# Antibody variants against ribosomal protein bS20

The target is small ribosomal subunit protein bS20 from Fusobacterium nucleatum subsp. nucleatum.

Target sequence: MANSKSAKKRILVAERNRVRNQAVKTRVKTMAKKVLSTIEVKDVEAAKVALSVAYKEFDKAVSKGILKKNTASRKKARLAAKVNSLVSSL

Starting antibody Fv, numbered sequentially along each chain: VH: QITLKESGPTLVKPTQTLTLTCTFSGFSVSEENRAFSWIRQPPGKALEWLASIGWSGYLVYNPSLKSRLTVTKDTSKNQVVLTMTNMDPVDTATYYCARIAYRIIAYWGQGTLVTVSS VL: DIQMTQSPSSLSTSVGDRVTITCRASQDISNKLAWYQQKPGKAPKLLIYDATKLQSGVASRFSGSGSGTDFTFTISSLQPEDVATYFCQQHSRASRTFGQGTKLEIK

All structures and outcomes here are a model's predictions, and none comes from an experiment.

## The heavy-chain loops around target E40 to K42

Heavy-chain G57 only grazes target E40. What does G57H do?

Prediction: Binding is predicted to be weaker, so the starting design remains the incumbent, the best so far. The model cannot place this variant reliably, but the loop may need glycine's small size or flexibility.

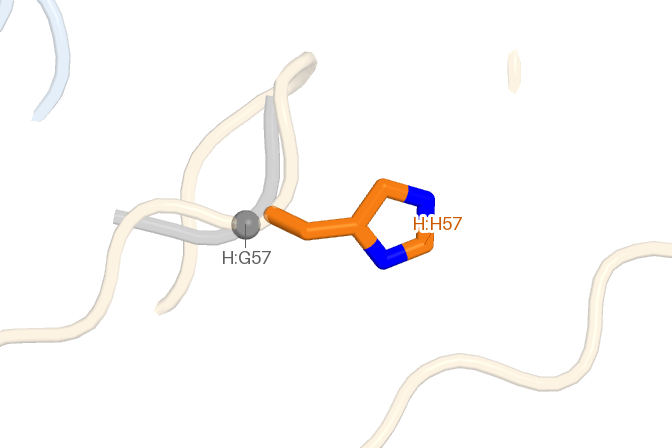
Heavy-chain G57H overlaid on the incumbent's pose, with old in gray and new in orange; target residues, blue in these close-ups, are too distant to appear here. The close-ups each come from a single predicted structure, whose polar contacts are dashed; the text goes by what most predictions agree on, which may be fewer bonds.

Heavy-chain E32 has no lasting target contact, N33 brushes target K42, and Y102 brushes target K42 and L86. How do E32G, N33W and Y102L fare together?

Prediction: This design is far less likely to bind, by the model. No dependable structure emerges. Tryptophan could crowd target K42, though the three changes cannot be judged separately.

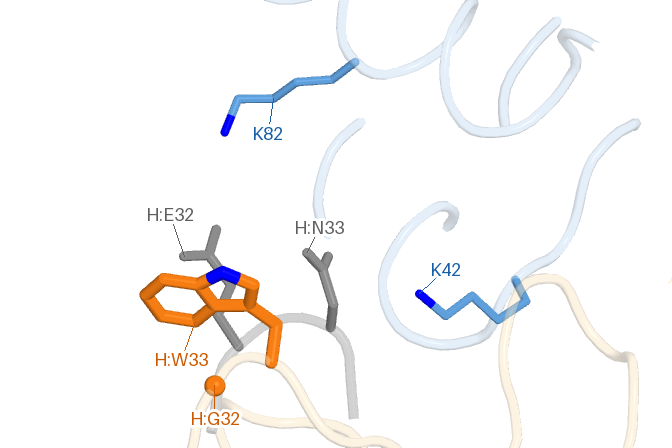
Heavy-chain N33W and E32G overlaid on the incumbent's pose, with target K42 and K82.

Heavy-chain Y58 rests against target S37 and V41, G54 skims target E40 and V41, and Y102 skims target K42 and L86. What follows from G54A, Y58N and Y102F?

Prediction: The combination is predicted to diminish binding. Its placement is uncertain, but one plausible cost is that small, polar asparagine cannot cover target V41 as a ring does.

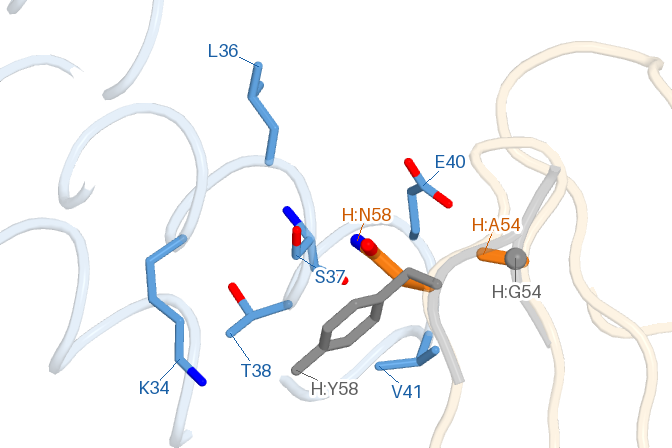
Heavy-chain Y58N and G54A overlaid on the incumbent's pose, near target S37, E40 and V41.

Heavy-chain W55 lies against target E40 and hydrogen-bonds to it through its own backbone, while N33 lightly contacts target K42. What is the effect of N33R with W55L?

Prediction: Predicted binding is much weaker, and the model settles on no clear arrangement. Leucine offers less packing surface than tryptophan, and arginine brings positive charge near target K42; either could contribute.

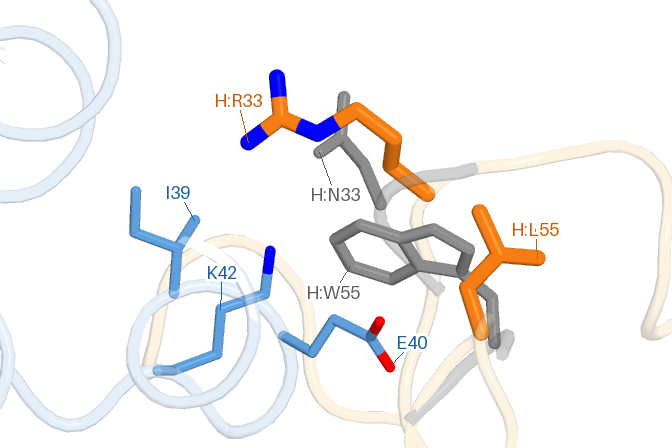
Heavy-chain W55L and N33R overlaid on the incumbent's pose, with target I39, E40 and K42.

## Light-chain CDR1 and heavy-chain CDR3 at the target's C-terminus

Light-chain K32 hydrogen-bonds to the backbone of target V87. How does K32Y compare?

Prediction: The change is predicted to boost binding, and this design becomes the incumbent. The tyrosine packs against target V44, suggesting that a ring suits this nonpolar spot better than a flexible, charged side chain. Nearby, heavy-chain Y102 gains contact with target L90. Heavy-chain R103 trades packing against target L86 for V44 and adds a hydrogen bond to the target V87 backbone.

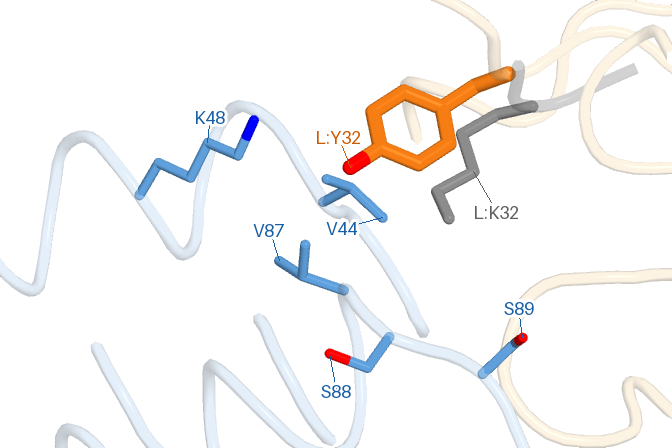
Light-chain K32Y with target V44, K48, V87, S88 and S89.

Heavy-chain Y102 now leans on target L90. What happens with Y102G?

Prediction: This change is predicted to be neutral, and the incumbent stays. Glycine makes only glancing contact with target K42, L86, S89 and L90, so the ring's packing appears dispensable.

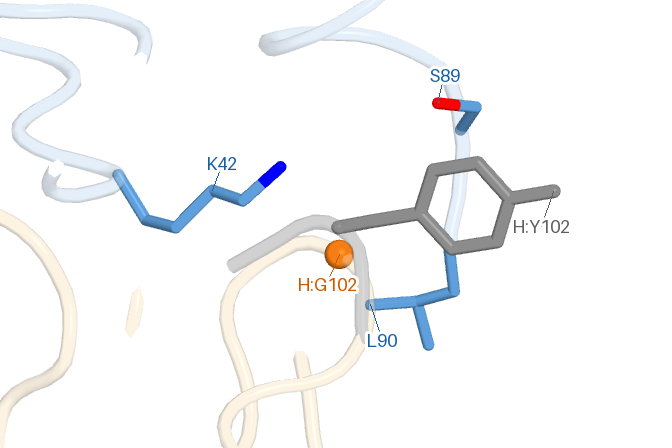
Heavy-chain Y102G with target K42, S89 and L90.

## Both chains around target E40 to E45

Heavy-chain A35 sits against target K42. What does A35K bring?

Prediction: The design is far inferior by the score, with no trustworthy pose. A long, positive side chain probably both crowds and repels the target lysine.

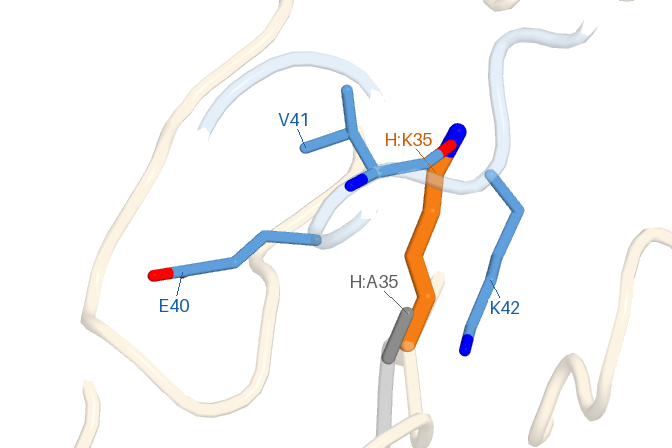
Heavy-chain A35K overlaid on the incumbent's pose, with target E40, V41 and K42.

Heavy-chain Y102 contacts target L90, and light-chain R93 contacts target E45. Light-chain A94 nestles against target V41 and D43, its backbone hydrogen-bonding to D43. How does heavy-chain Y102I fare with light-chain R93K and A94T?

Prediction: Together they are predicted to be deleterious. The new contacts are uncertain. Because heavy-chain position 102 tolerates glycine, suspicion leans toward the light chain, where branched threonine may fit poorly in alanine's place.

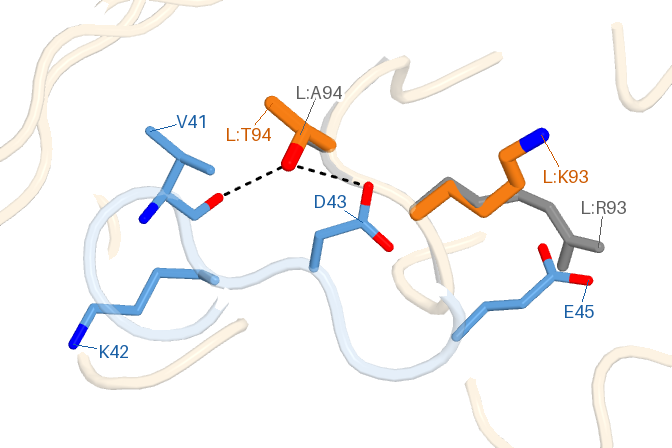
Light-chain A94T and R93K with target V41, K42, D43 and E45.

Heavy-chain W55 holds target E40 by packing and a backbone hydrogen bond, and light-chain R96 hydrogen-bonds to the target K42 backbone. What comes of heavy-chain W55R plus light-chain R96M?

Prediction: The pair is predicted to diminish binding sharply, and the model finds no convincing complex. Both designs that replace heavy-chain W55 fall far behind, hinting that its broad ring matters, although neither isolates it.

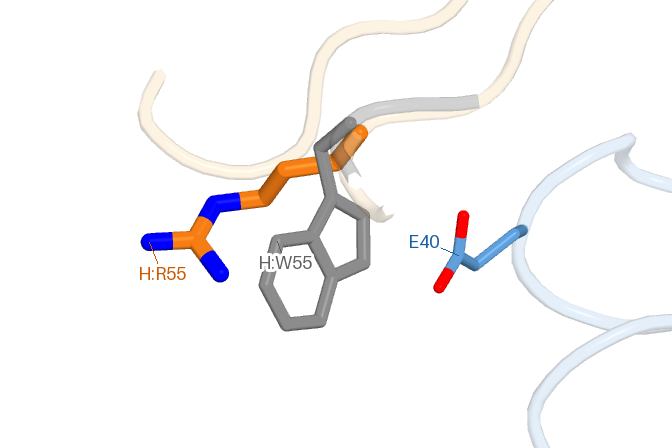
Heavy-chain W55R overlaid on the incumbent's pose, with target E40.

What if light-chain R96, with its hydrogen bond to the target K42 backbone, changes alone, as R96Y?

Prediction: Predicted binding is about the same, so the incumbent is kept. Tyrosine merely brushes target V41. Heavy-chain Y58 gains a hydrogen bond to target K34, while heavy-chain R103 loses its packing against target V44. The bond from light-chain R96 seems nonessential.

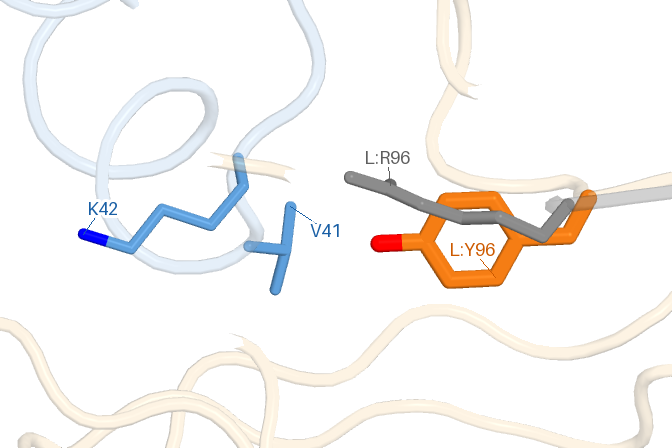
Light-chain R96Y with target V41 and K42.

## The heavy-chain loops along the target's helices

Heavy-chain I100 presses against target K42, while R103 contacts target V44 and hydrogen-bonds to the backbone of target L86 and V87. Where do I100V and R103G leave the design?

Prediction: It is less likely to bind, by the model. Valine still meets target K42, but glycine only grazes that residue and keeps none of arginine's contacts. That loss is the likelier cause, despite a new hydrogen bond from light-chain Y32 to target K48.

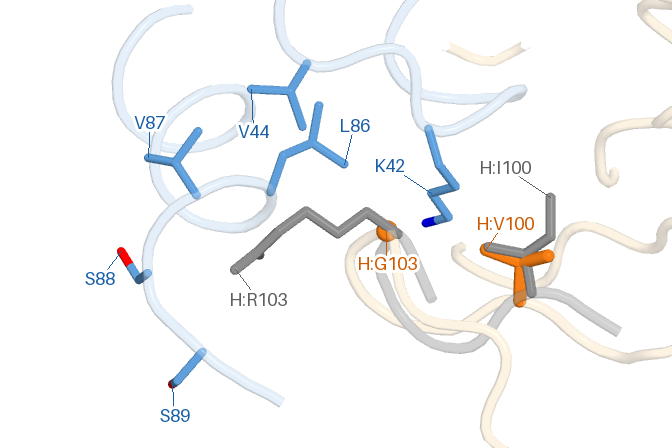
Heavy-chain R103G and I100V near target K42, V44, L86 and V87.

Heavy-chain Y58 covers target S37 and V41. How does Y58L perform?

Prediction: The change is predicted to be strongly deleterious. No reliable structure shows why, but hydrophobicity alone seems insufficient: a flat ring may lie along this helix better than branched leucine.

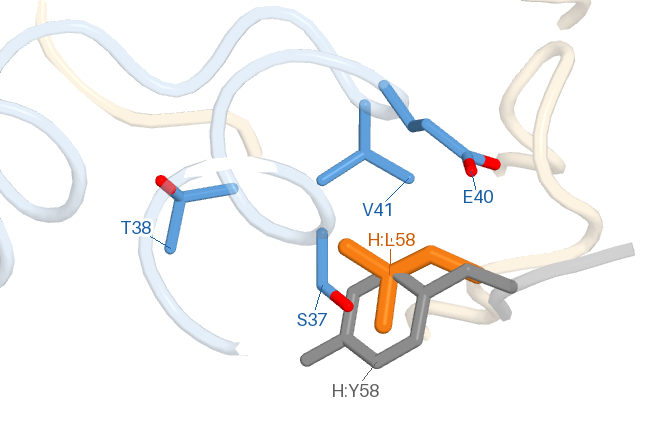
Heavy-chain Y58L overlaid on the incumbent's pose, with target S37, T38, E40 and V41.

In the incumbent, the backbone of heavy-chain N33 hydrogen-bonds to target K42, and heavy-chain R34 has no persistent target contact. What do N33G and R34S do?

Prediction: Predicted binding is stronger, and both changes join the incumbent. Glycine keeps the backbone bond, and serine lightly touches target E40 and K42. Heavy-chain R103 gains a hydrogen bond to the target S88 backbone, while target S89 gains a hydrogen bond from light-chain D50 and packing from light-chain K53. Less bulk and less positive charge near target K42 may let the loops settle better, but neither change is tested alone.

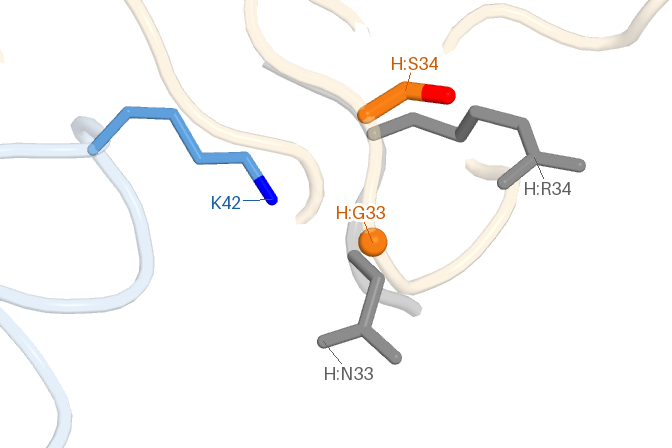
Heavy-chain N33G and R34S with target K42.

Heavy-chain Y58 now lies across target S37, E40 and V41, with its backbone bonded to E40, and heavy-chain V60 meets target V41. What about Y58F with V60I?

Prediction: The design is about level by the score and is not carried forward. Phenylalanine packs against target K33, S37 and E40, and isoleucine retains target V41. The heavy-chain Y102 backbone gains a bond to target K42, while light-chain K53 loses its packing against target S89. Set beside Y58L, this suggests that the ring matters more than its hydroxyl.

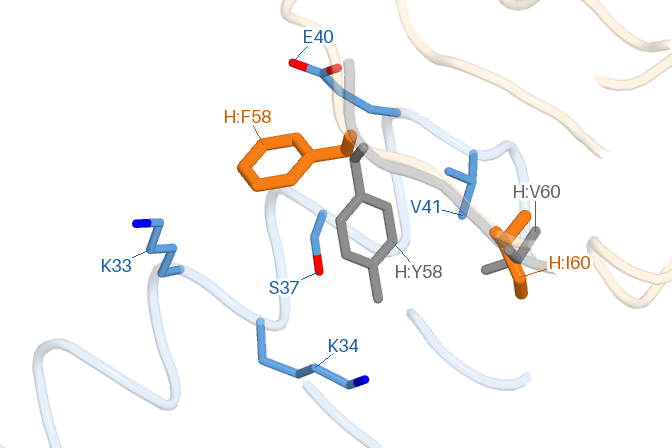
Heavy-chain Y58F and V60I near target K33, S37, E40 and V41.

## The CDR3 loops near target V44, E45 and L90

Heavy-chain F36 has no stable target contact, heavy-chain Y102 touches target L90, and light-chain S92 forms backbone-to-backbone hydrogen bonds with target V44 and E45. What results from heavy-chain F36L and Y102G with light-chain S92Y?

Prediction: The set is predicted to be neutral, leaving the incumbent in place. Heavy-chain L36 remains unengaged, and the heavy-chain G102 backbone bonds to target K42. Light-chain Y92 keeps the backbone pairing and adds packing against both partners. Target E45 also gains a hydrogen bond from light-chain Q27 and a salt bridge with light-chain R93. These added contacts do not explain the level result.

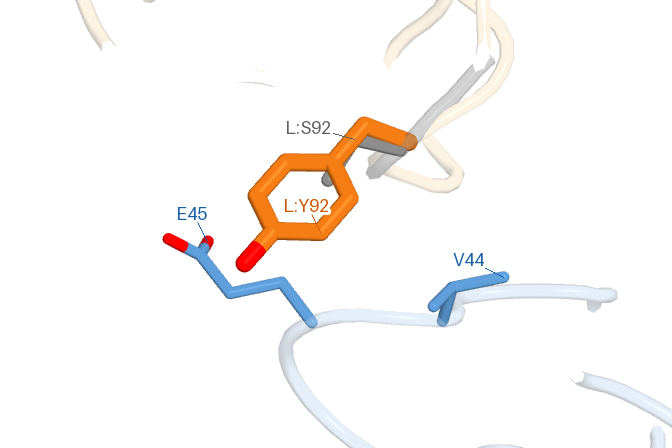
Light-chain S92Y with target V44 and E45.

Heavy-chain Y102 still touches target L90, light-chain S92 pairs with the backbone of target V44 and E45, and light-chain R96 bonds to that of target K42. How does heavy-chain Y102L fare with light-chain S92L and R96M?

Prediction: This design is superior by the score and becomes the incumbent. Light-chain L92 keeps the backbone pairing and packs against target V44 and E45, while heavy-chain L102 and light-chain M96 make no consistent target contact. Light-chain R93 gains a salt bridge with target E45, and light-chain K53 loses its packing against target S89. Leucine may suit target V44, but the S92Y design gains similar contacts without benefit, so contacts alone cannot assign the credit.

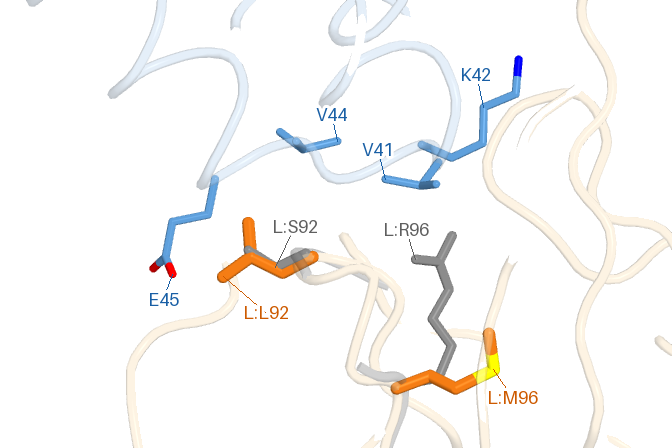
Light-chain S92L and R96M with target V41, K42, V44 and E45.

## The whole interface

The best design overall carries heavy-chain N33G, R34S and Y102L with light-chain K32Y, S92L and R96M. Its predicted binding is far stronger than that of the starting design, and its interface is modelled with moderate confidence.

Its sequence: VH: QITLKESGPTLVKPTQTLTLTCTFSGFSVSEEGSAFSWIRQPPGKALEWLASIGWSGYLVYNPSLKSRLTVTKDTSKNQVVLTMTNMDPVDTATYYCARIALRIIAYWGQGTLVTVSS VL: DIQMTQSPSSLSTSVGDRVTITCRASQDISNYLAWYQQKPGKAPKLLIYDATKLQSGVASRFSGSGSGTDFTFTISSLQPEDVATYFCQQHLRASMTFGQGTKLEIK

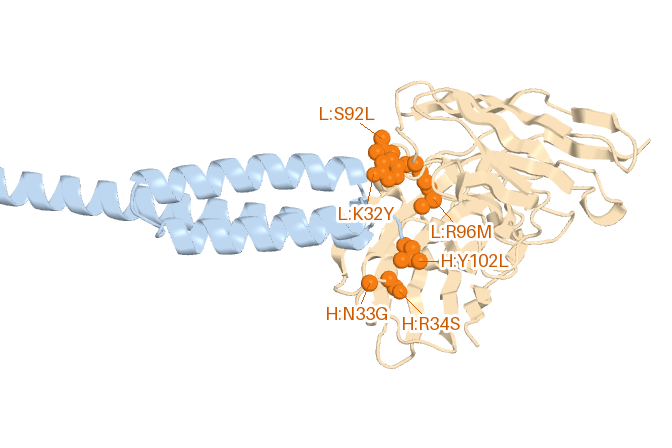
The whole complex, with the target pale blue, the binder pale orange and side chains that differ from the start as orange spheres.

The predictions favor a binder that surrounds target E40 to E45 and also reaches the C-terminal residues L86 to S89. Aromatic rings appear central: heavy-chain W55 against target E40, tyrosine or phenylalanine at heavy-chain 58 along the helix by target S37, and light-chain Y32 against target V44.

Near target K42, the model prefers small heavy-chain residues, G33, S34 and A35, with aliphatic I100 alongside. Target V41 meets heavy-chain V60 and compact light-chain A94. Light-chain L92 combines backbone pairing with nonpolar packing, and arginines supply polar contacts, heavy-chain R103 to the target's C-terminal backbone and light-chain R93 to target E45. Heavy-chain 102 and light-chain 96 leave room for variation.

In the heavy chain, the predictions disfavor lysine at 35, histidine at 57 and leucine at 58. With less certainty, because the changes come in groups, they also argue against bulky residues at heavy-chain 33, the loss of heavy-chain W55 or R103, and light-chain R93K with A94T.